Interviewer: An oily patch on a protein can shed water by meeting a partner, but the charged and polar groups around it must be accommodated too. That is the problem posed by this site on the G domain of dynamin-related protein 3B from Arabidopsis thaliana.

The target sequence is: TIALPQVAVVGSQSSGKSSVLEALVGRDFLPRGNDICTRRPLRLQLVQTKPSSDGGSDEEWGEFLHHDPVRRIYDFSEIRREIEAETNRVSGENKGVSDIPIGLKIFSPNVLDISLVDLPGITKVPVGDQPSDIEARIRTMILTYIKEPSCLILAVSPANTDLANSDALQIAGNADPDGHRTIGVITKLDIMDRGTDARNHLLGKTIPLRLGYVGVVNRSQEDILMNRSIKDALVAEEKFFRSRPVYSGLTDRLGVPQLAKKLNQVLVQHIKALLP

The starting minibinder, with 94 residues, is: DEEELLESIIAILSFVIALMKVDPKEGEELLRLILKRVKKSKDPDKLLSKLLDRIIKLRKENKGSSEETDRAIQIVKQEMGPDALEEFYKRRRR

Here is the predicted structure of the unmutated complex.
């Protein structure tokens, strides 16, 4: 099986990494909650299809590899429920975690043509059915994916915490000490303490990262309850950054569209580096 | 090793073709780099055949992607020479 190009999304529990994935896809399809949302690795293959404007179709759907026969699922709420059900089948319903992956393909004219893996968030204190060594198990699981030189790492850290203590950056640094394949993603810029900002984080002055950082603002829990679309959230994100002078001059590293562009650029550079 | 890496890159050629649509300069540059490495490989004819088979398969799977795949074939002709492309088509006729 080919892992190139593959992007691993890593972060601590509650870092917002699943929301980053949903924003890149443009659809809601991942389990929700305040606790651990990803309890098995999710191998996500994004397949770019031809849009109707070019003689194709604007339909979007998912296909799970564990279905036999494989079928198209057009209702993304059904995709979410299937991820939850399949997770529970292996890991139980009381916060258990497993290293057995779930395979999902999402077909859309609006996605990048890439492979991603969403990994369980780093958890330090066991809860529910989790074993006493849960942190070590999750870290081993993550390292299995990110140790591969072909793998790009999205290290997701929330802006409202001390970046120097980021579990995502620490584990990424273990696997990629020279920083050739790690992109920093800073989430939750909109809930930073009054009078603070993420400018130094984004510029790499707090923790340097060779490939740099992209900042994003995802939907809040209130936005989700009010059925705010991801499209409307992207508009709100752009407004947030534009309204704040401290972020002036950083537009090329702010927002989900810029994350997608950066990811594409880094994937290209990574493949080029592997060729010689 | 190098041969496994090149085969892996060829197997995911869909990323390169999709890139040609959204950033033609970067996508074409990447394809040319892949072909230069294929040319210097242990078995360039085998890898080129796999690459061309992949492009043709992508054309069939993506009805509206013919412009990008046609451009990719032209780049193959430019980088590998018209004789290499001609030999590939002769083998397919048999």
């Amino acid at each position: 099986t080919i892992a190139l190009p593959q992007v691993a999304v890593v972060g601590s529990q509650s870092s917002g990494k699943s929301s980053v994935l949903e924003a890149l896809v443009g659809r809601d399809f991942l389990p929700r909650g305040n606790d651990i949302c990803t309890r098995r690795p999710l191998r996500l293959q994004l397949v770019q299809t031809k849009p109707s404007s070019d003689g194709g179709s604007d339909e979007e759907w998912g296909e799970f590899l564990h279905h036999d026969p494989v079928r198209r699922i057009y209702d993304f709420s059904e995709i979410r429920r299937e991820i939850e059900a399949e997770t529970n089948r292996v890991s139980g319903e009381n916060k258990g975690v497993s290293d057995i992956p779930i395979g999902l393909k999402i077909f859309s004219p609006n996605v990048l043509d890439i492979s991603l893996v969403d990994l369980p968030g780093i958890t330090k204190v066991p809860v529910g059915d989790q074993p006493s060594d849960i942190e070590a198990r999750i870290r081993t699981m993550i390292l299995t994916y990110i140790k591969e030189p072909s793998c790009l790492i999205l290290a997701v850290s929330p802006a409202n915490t001390d970046l120097a203590n980021s579990d995502a950056l620490q584990i990424a640094g273990n696997a990629d000490p020279d920083g050739h394949r790690t992109i920093g993603v800073i989430t939750k810029l909109d809930i930073m303490d009054r009078g603070t900002d993420a400018r130094n984080h984004l510029l790499g002055k707090t923790i340097p990262l060779r490939l740099g950082y992209v900042g994003v603002v995802n939907r809040s829990q209130e936005d989700i309850l009010m059925n705010r679309s991801i499209k409307d959230a992207l508009v709100a994100e752009e407004k947030f950054f534009r309204s704040r002078p401290v972020y002036s001059g950083l537009t090329d590293r702010l927002g989900v569209p810029q994350l997608a562009k950066k990811l594409n650029q880094v994937l290209v550079q990574h493949i080029k580096a592997l060729l010689p | 090793d190098e041969e496994e890496l090149l085969e892996s890159i060829i197997a995911i050629l869909s990323f390169v073709i999709a890139l040609m649509k959204v950033d033609p300069k970067e996508g074409e540059e990447l394809l040319r780099l892949i072909l230069k490495r294929v040319k210097k490989s242990k078995d360039p004819d085998k890898l080129l055949s796999k690459l061309l088979d992949r492009i043709i398969k992508l054309r069939k799977e993506n009805k509206g992607s013919s412009e990008e795949t046609d451009r990719a074939i032209q780049i193959v002709k430019q980088e590998m020479g018209p004789d290499a492309l001609e030999e590939f088509y002769k083998r397919r006729r048999r």

How do they meet?

Designer: All structures and outcomes here are model predictions, not laboratory measurements. The binder's first two helices lie against a target helix bearing Val268, Ile271, Lys272 and Leu275, and the first also reaches the target's N-terminal loop and Asp113. Each mutant is compared with the reference, the best design so far, which is initially the starting binder.

Interviewer: What does Glu26Ala, in the binder's second helix, do?

Designer: Predicted affinity is about the same, so the reference stays. Glu26 rests against the target's Val268 and forms a salt bridge with Lys272, whereas alanine makes no lasting contact. That bridge seems dispensable, perhaps because the binder's Glu29 also pairs with the lysine.

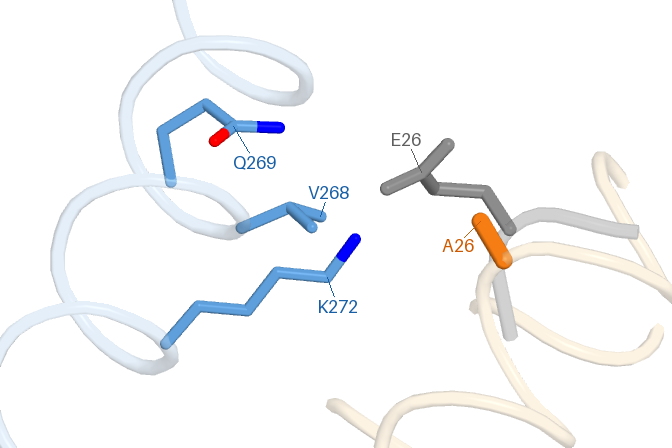
Glu26Ala near the target's Val268, Gln269 and Lys272, with the old side chain gray, the new one orange and target residues blue. Only one of the repeated predictions is pictured each time, with dashes for its possible hydrogen bonds; some don't hold up in repeat predictions, and the text doesn't count them.

Interviewer: And Leu30Tyr, a turn further along?

Designer: It is computed to be strongly unfavorable and is dropped. Leu30 sits against the target's Ile271, but the mutant cannot be placed reliably. A long, rigid ring with a polar tip probably fits poorly into space suited to leucine.

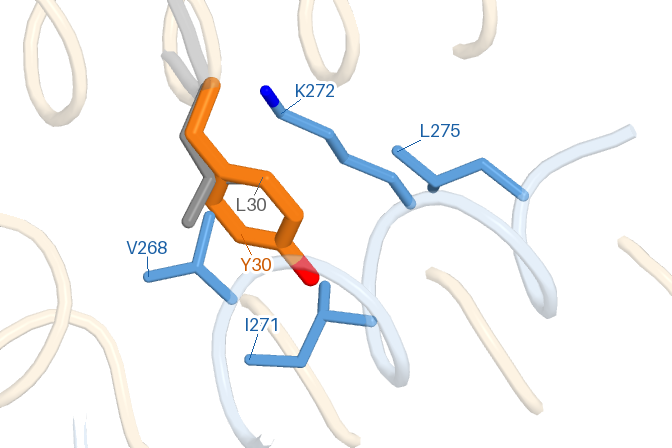
Leu30Tyr, overlaid on the reference pose, with the target's Val268, Ile271, Lys272 and Leu275.

Interviewer: What about Glu26Ile together with Glu29Lys?

Designer: Predicted affinity is far lower, and neither is kept. Both glutamates pair with the target's Lys272 in the reference, while the mutant's binding mode is uncertain. Removing both acids and putting a positive charge near that lysine could create repulsion, but the two changes cannot be judged separately.

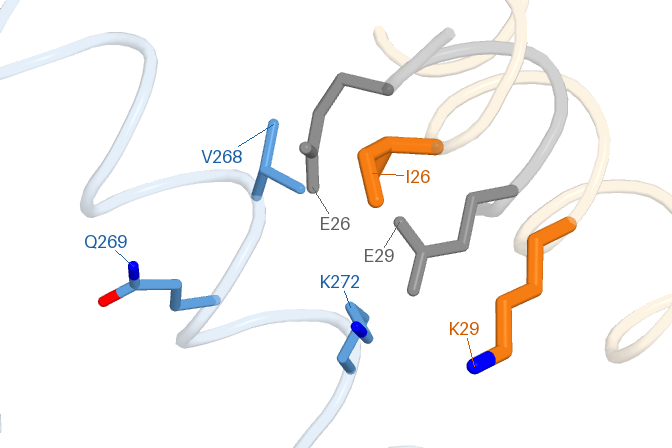
Glu26Ile and Glu29Lys with the target's Val268, Gln269 and Lys272.

Interviewer: How does Ser8Tyr fare in the first helix?

Designer: It is computed to be neutral, leaving the reference as it is. Serine only grazes the target's Ile2 and Leu4. Tyrosine lies against both, reaches Leu274 and Leu275, and hydrogen-bonds to the backbone of Ile271. The added contact brings no evident benefit.

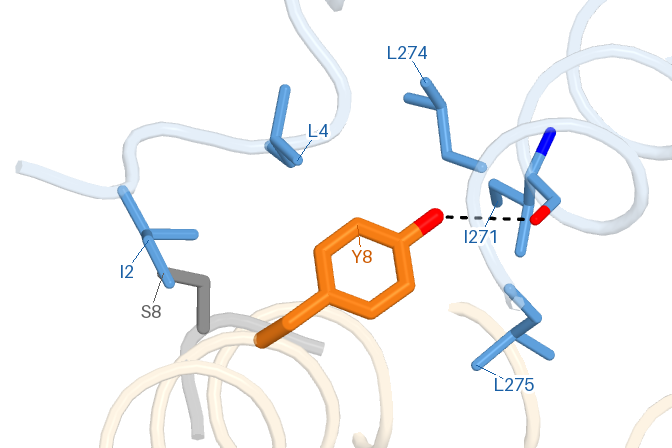
Ser8Tyr with the target's Ile2, Leu4, Ile271, Leu274 and Leu275.

Interviewer: Suppose the change is Glu29Trp.

Designer: Predicted affinity is lower, and it is set aside. The ring leans on the target's Lys272 in place of the salt bridge. Elsewhere, binder Leu33 gains contact with target Leu275, and binder Asn62 with target Lys50, without compensating. So bulky a group may be awkward at this polar edge.

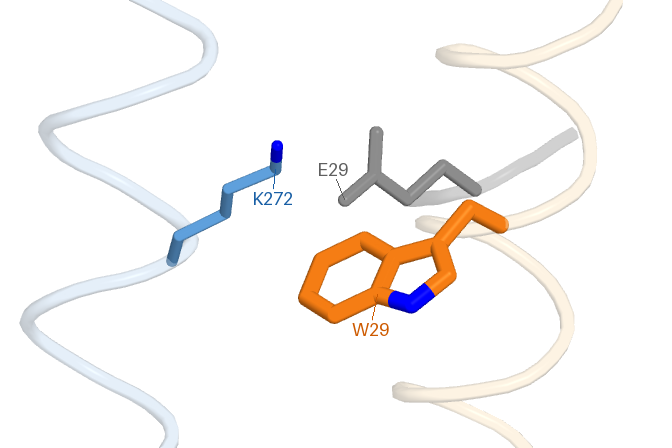
Glu29Trp beside the target's Lys272.

Interviewer: What happens with Ile34Arg, in the same helix?

Designer: That change is computed to be very unfavorable, so isoleucine stays. Ile34 contacts the target's Leu275, and with arginine the model finds no dependable arrangement. The likely cost is forcing a charge into a hydrophobic contact.

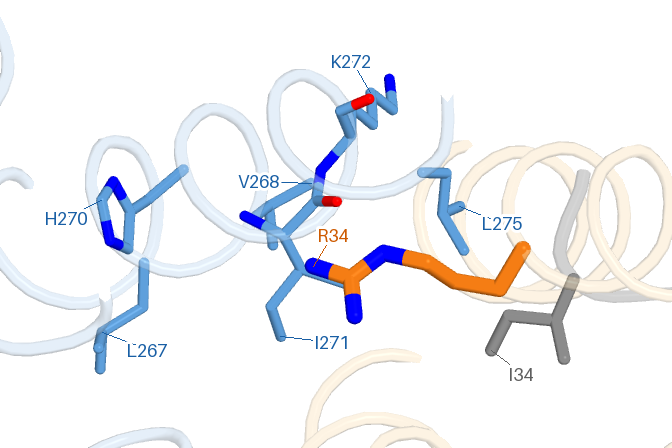
Ile34Arg, overlaid on the reference pose, with the target's Leu267, Val268, His270, Ile271, Lys272 and Leu275.

Interviewer: And Ser8Gly?

Designer: Predicted affinity is higher, and this mutant becomes the reference. Where serine brushes the target's Ile2 and Leu4, glycine brushes only Ile2, and the binder's Asn62 now meets the target's Lys50. These contacts do not really explain the gain, especially as glycine usually destabilizes helices.

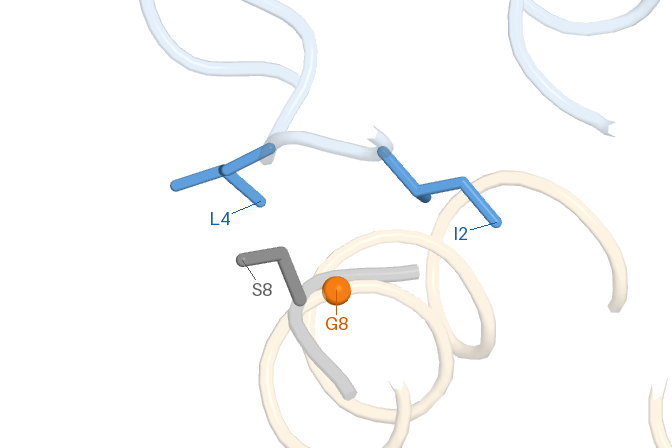
Ser8Gly with the target's Ile2 and Leu4.

Interviewer: With Gly8 in place, what does Ala18Ser do in that helix?

Designer: It is computed to be favorable and joins the reference. Alanine only skims the target's Gln48, Leu112 and Asp113. Serine nestles against them, with hydrogen bonds to the backbone of Asp113 and, through its own backbone, to Gln48. Binder Leu30 also gains contact with target Lys272, although binder Ser14 loses its hydrogen bond to Asp113 and binder Leu19 leaves target Val268. A small hydroxyl seems well matched to a close-lying backbone.

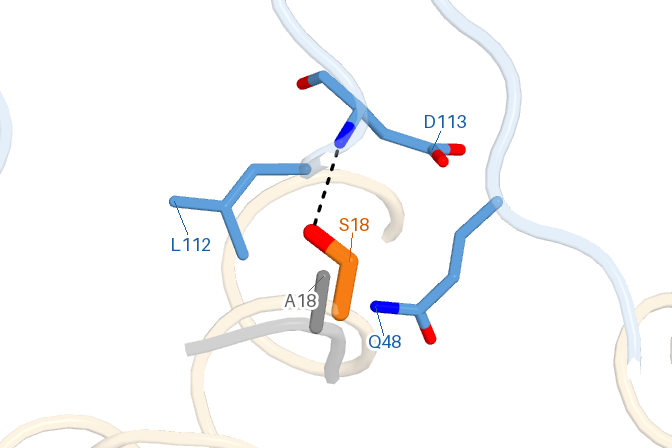
Ala18Ser with the target's Gln48, Leu112 and Asp113.

Interviewer: How about Asn62Tyr, in the third helix?

Designer: Predicted affinity hardly moves, and the change is not adopted. Asparagine lightly touches the target's Gln48, Thr49 and Lys50, while tyrosine settles against them. Covering this polar stretch with a ring may offer little reward.

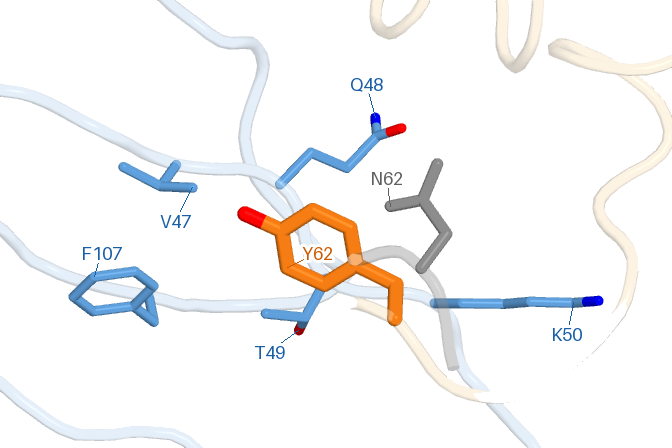
Asn62Tyr with the target's Val47, Gln48, Thr49, Lys50 and Phe107.

Interviewer: What does Glu29Asp give?

Designer: It is computed to make little difference, so glutamate remains. The shorter acid loses both the packing and the salt bridge with the target's Lys272. Exposed ion pairs often contribute little because water competes for both charges, and the binder's Glu26 is still there.

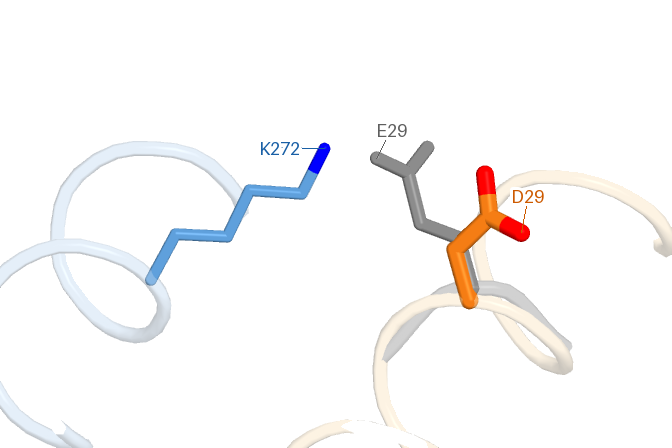
Glu29Asp beside the target's Lys272.

Interviewer: And Ile34Met?

Designer: Predicted affinity is essentially level, and the reference holds. Methionine meets the target's Leu275 just as isoleucine does. Taken with the arginine mutant, this suggests that nonpolar character matters more here than exact shape.

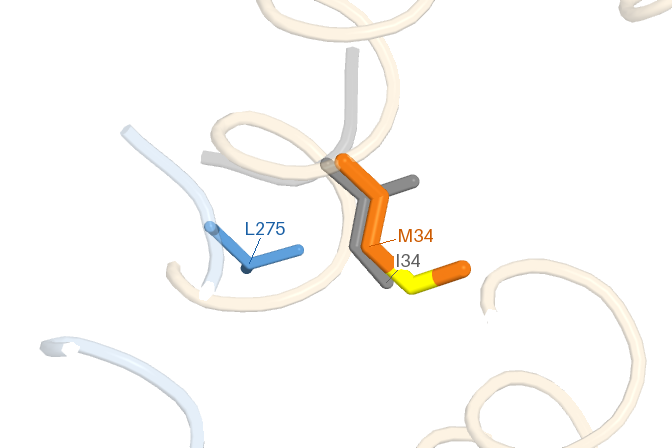
Ile34Met beside the target's Leu275.

Interviewer: What is the effect of Phe15Lys, in the first helix?

Designer: Predicted affinity falls sharply, and the change is discarded. Phenylalanine sits among the target's Leu4, Leu112, Ile114, Leu267, Val268 and Ile271. Lysine keeps Leu4, touches Asp113, and hydrogen-bonds to that residue's backbone and to Asn264, but abandons the rest of the pocket. The binder's Ser14 and Ser18 also lose contacts, while its Leu19 regains one. New polar bonds apparently cannot replace a buried ring.

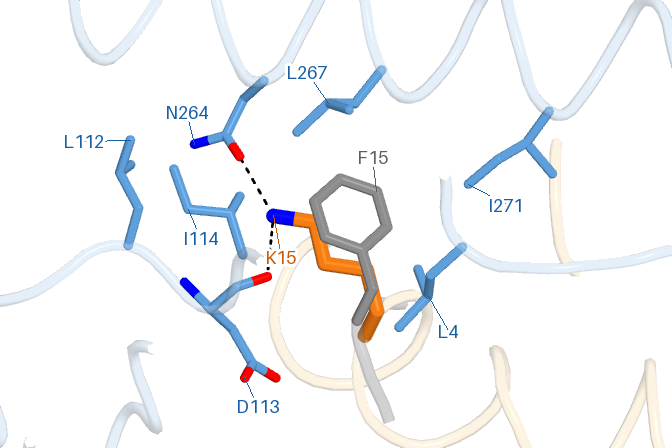
Phe15Lys with the target's Leu4, Leu112, Asp113, Ile114, Asn264, Leu267 and Ile271.

Interviewer: How does Glu29Ser compare?

Designer: It is computed to be about neutral and is not carried forward. The salt bridge gives way to a glancing touch on the target's Lys272, and binder Arg37 gains contact with target Leu275. Since aspartate and serine are both tolerated, tryptophan's penalty more plausibly reflects its bulk than the missing bridge.

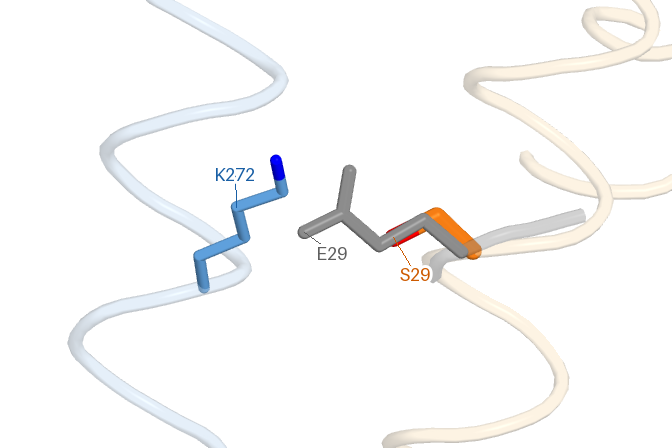
Glu29Ser beside the target's Lys272.

Interviewer: What about Ser18Phe?

Designer: This change is computed to be unfavorable, so serine stays. The ring touches the target's Gln48 and Leu112 but gives up serine's hydrogen bonds to Gln48 and Asp113. Binder Leu30 loses target Val268 and Lys272, despite some new contacts along the first helix. The ring may be too large to preserve the fit.

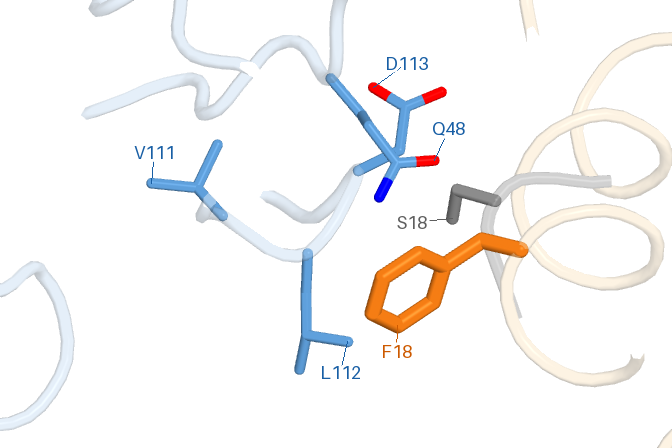
Ser18Phe with the target's Gln48, Val111, Leu112 and Asp113.

Interviewer: And Ser18Asn?

Designer: Predicted affinity is lower, and the reference is unchanged. Asparagine hydrogen-bonds to the target's Asp113 but loses serine's snug fit and its bond to Gln48. Binder Ile12 also parts from target Ile271, and binder Phe15 from target Ile114. Polarity alone seems insufficient here without small size.

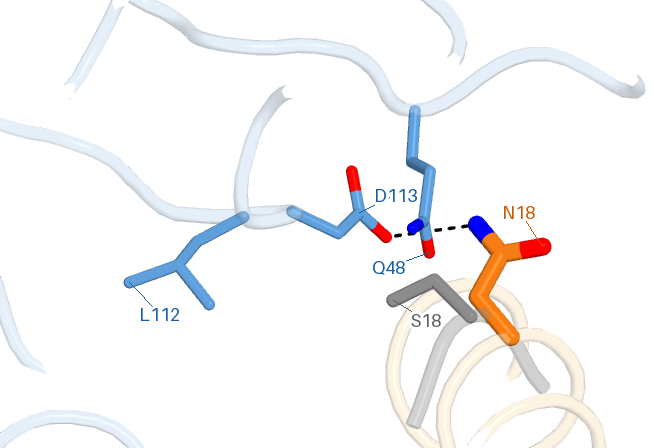
Ser18Asn with the target's Gln48, Leu112 and Asp113.

Interviewer: What comes of Leu5Glu in the first helix with Glu61Arg in the third?

Designer: The pair is computed to be favorable and becomes the reference. Glu5 lies against the target's Ile2, which leucine only grazes. Glu61 has no persistent target contact, whereas arginine touches Val47, hydrogen-bonds to the backbone of Gln48 and forms a salt bridge with Asp113. The binder's Ile9, Ala11 and Ile12 gain contacts with the target's N-terminal loop, while its Glu29 loses packing against target Lys272. Charge complementarity at Asp113 is a plausible contributor, but neither change is tested alone.

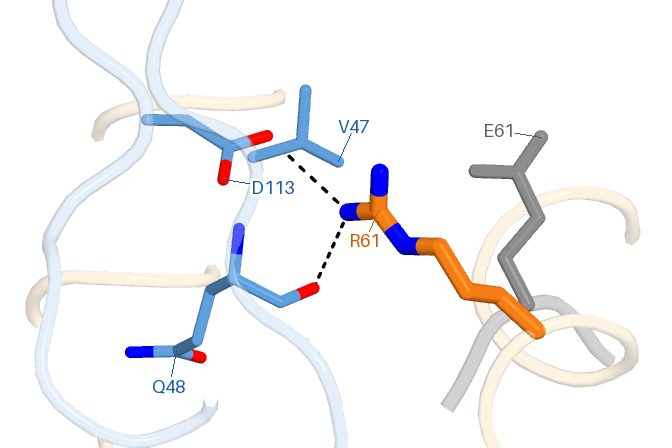
Glu61Arg with the target's Val47, Gln48 and Asp113.

Interviewer: Which design is best overall?

Designer: The one carrying Leu5Glu, Ser8Gly, Ala18Ser and Glu61Arg. Its predicted affinity is far higher than the starting binder's, and its interface is modelled with confidence.

Its sequence is: DEEEELEGIIAILSFVISLMKVDPKEGEELLRLILKRVKKSKDPDKLLSKLLDRIIKLRKRNKGSSEETDRAIQIVKQEMGPDALEEFYKRRRR

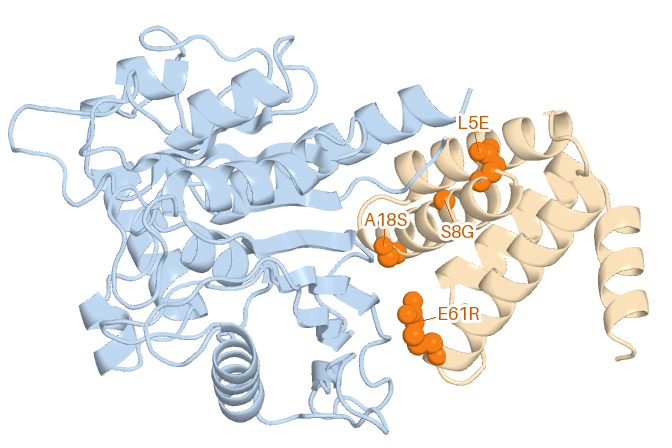
The final complex, with the target pale blue, the binder pale orange and side chains that differ from the start as orange spheres.

Interviewer: So what does this target want from a binder?

Designer: The predictions favor a hydrophobic center: binder Phe15 in the pocket around target Ile114, Leu267 and Ile271, leucine at binder position 30 against the target helix, and isoleucine or methionine at 34 against target Leu275. Around it, they favor a small hydroxyl at binder position 18 beside the target's Asp113 backbone, glycine at 8 for unclear reasons, and Glu5 with Arg61 as a pair.

Near the target's Lys272, either binder glutamate appears expendable alone, but keeping an acid there looks prudent. The predictions argue against positive charges at binder positions 15 and 34, tyrosine at 30, tryptophan at 29, and side chains larger than serine at 18. Tyrosine at 8 or 62 adds contact without raising predicted affinity.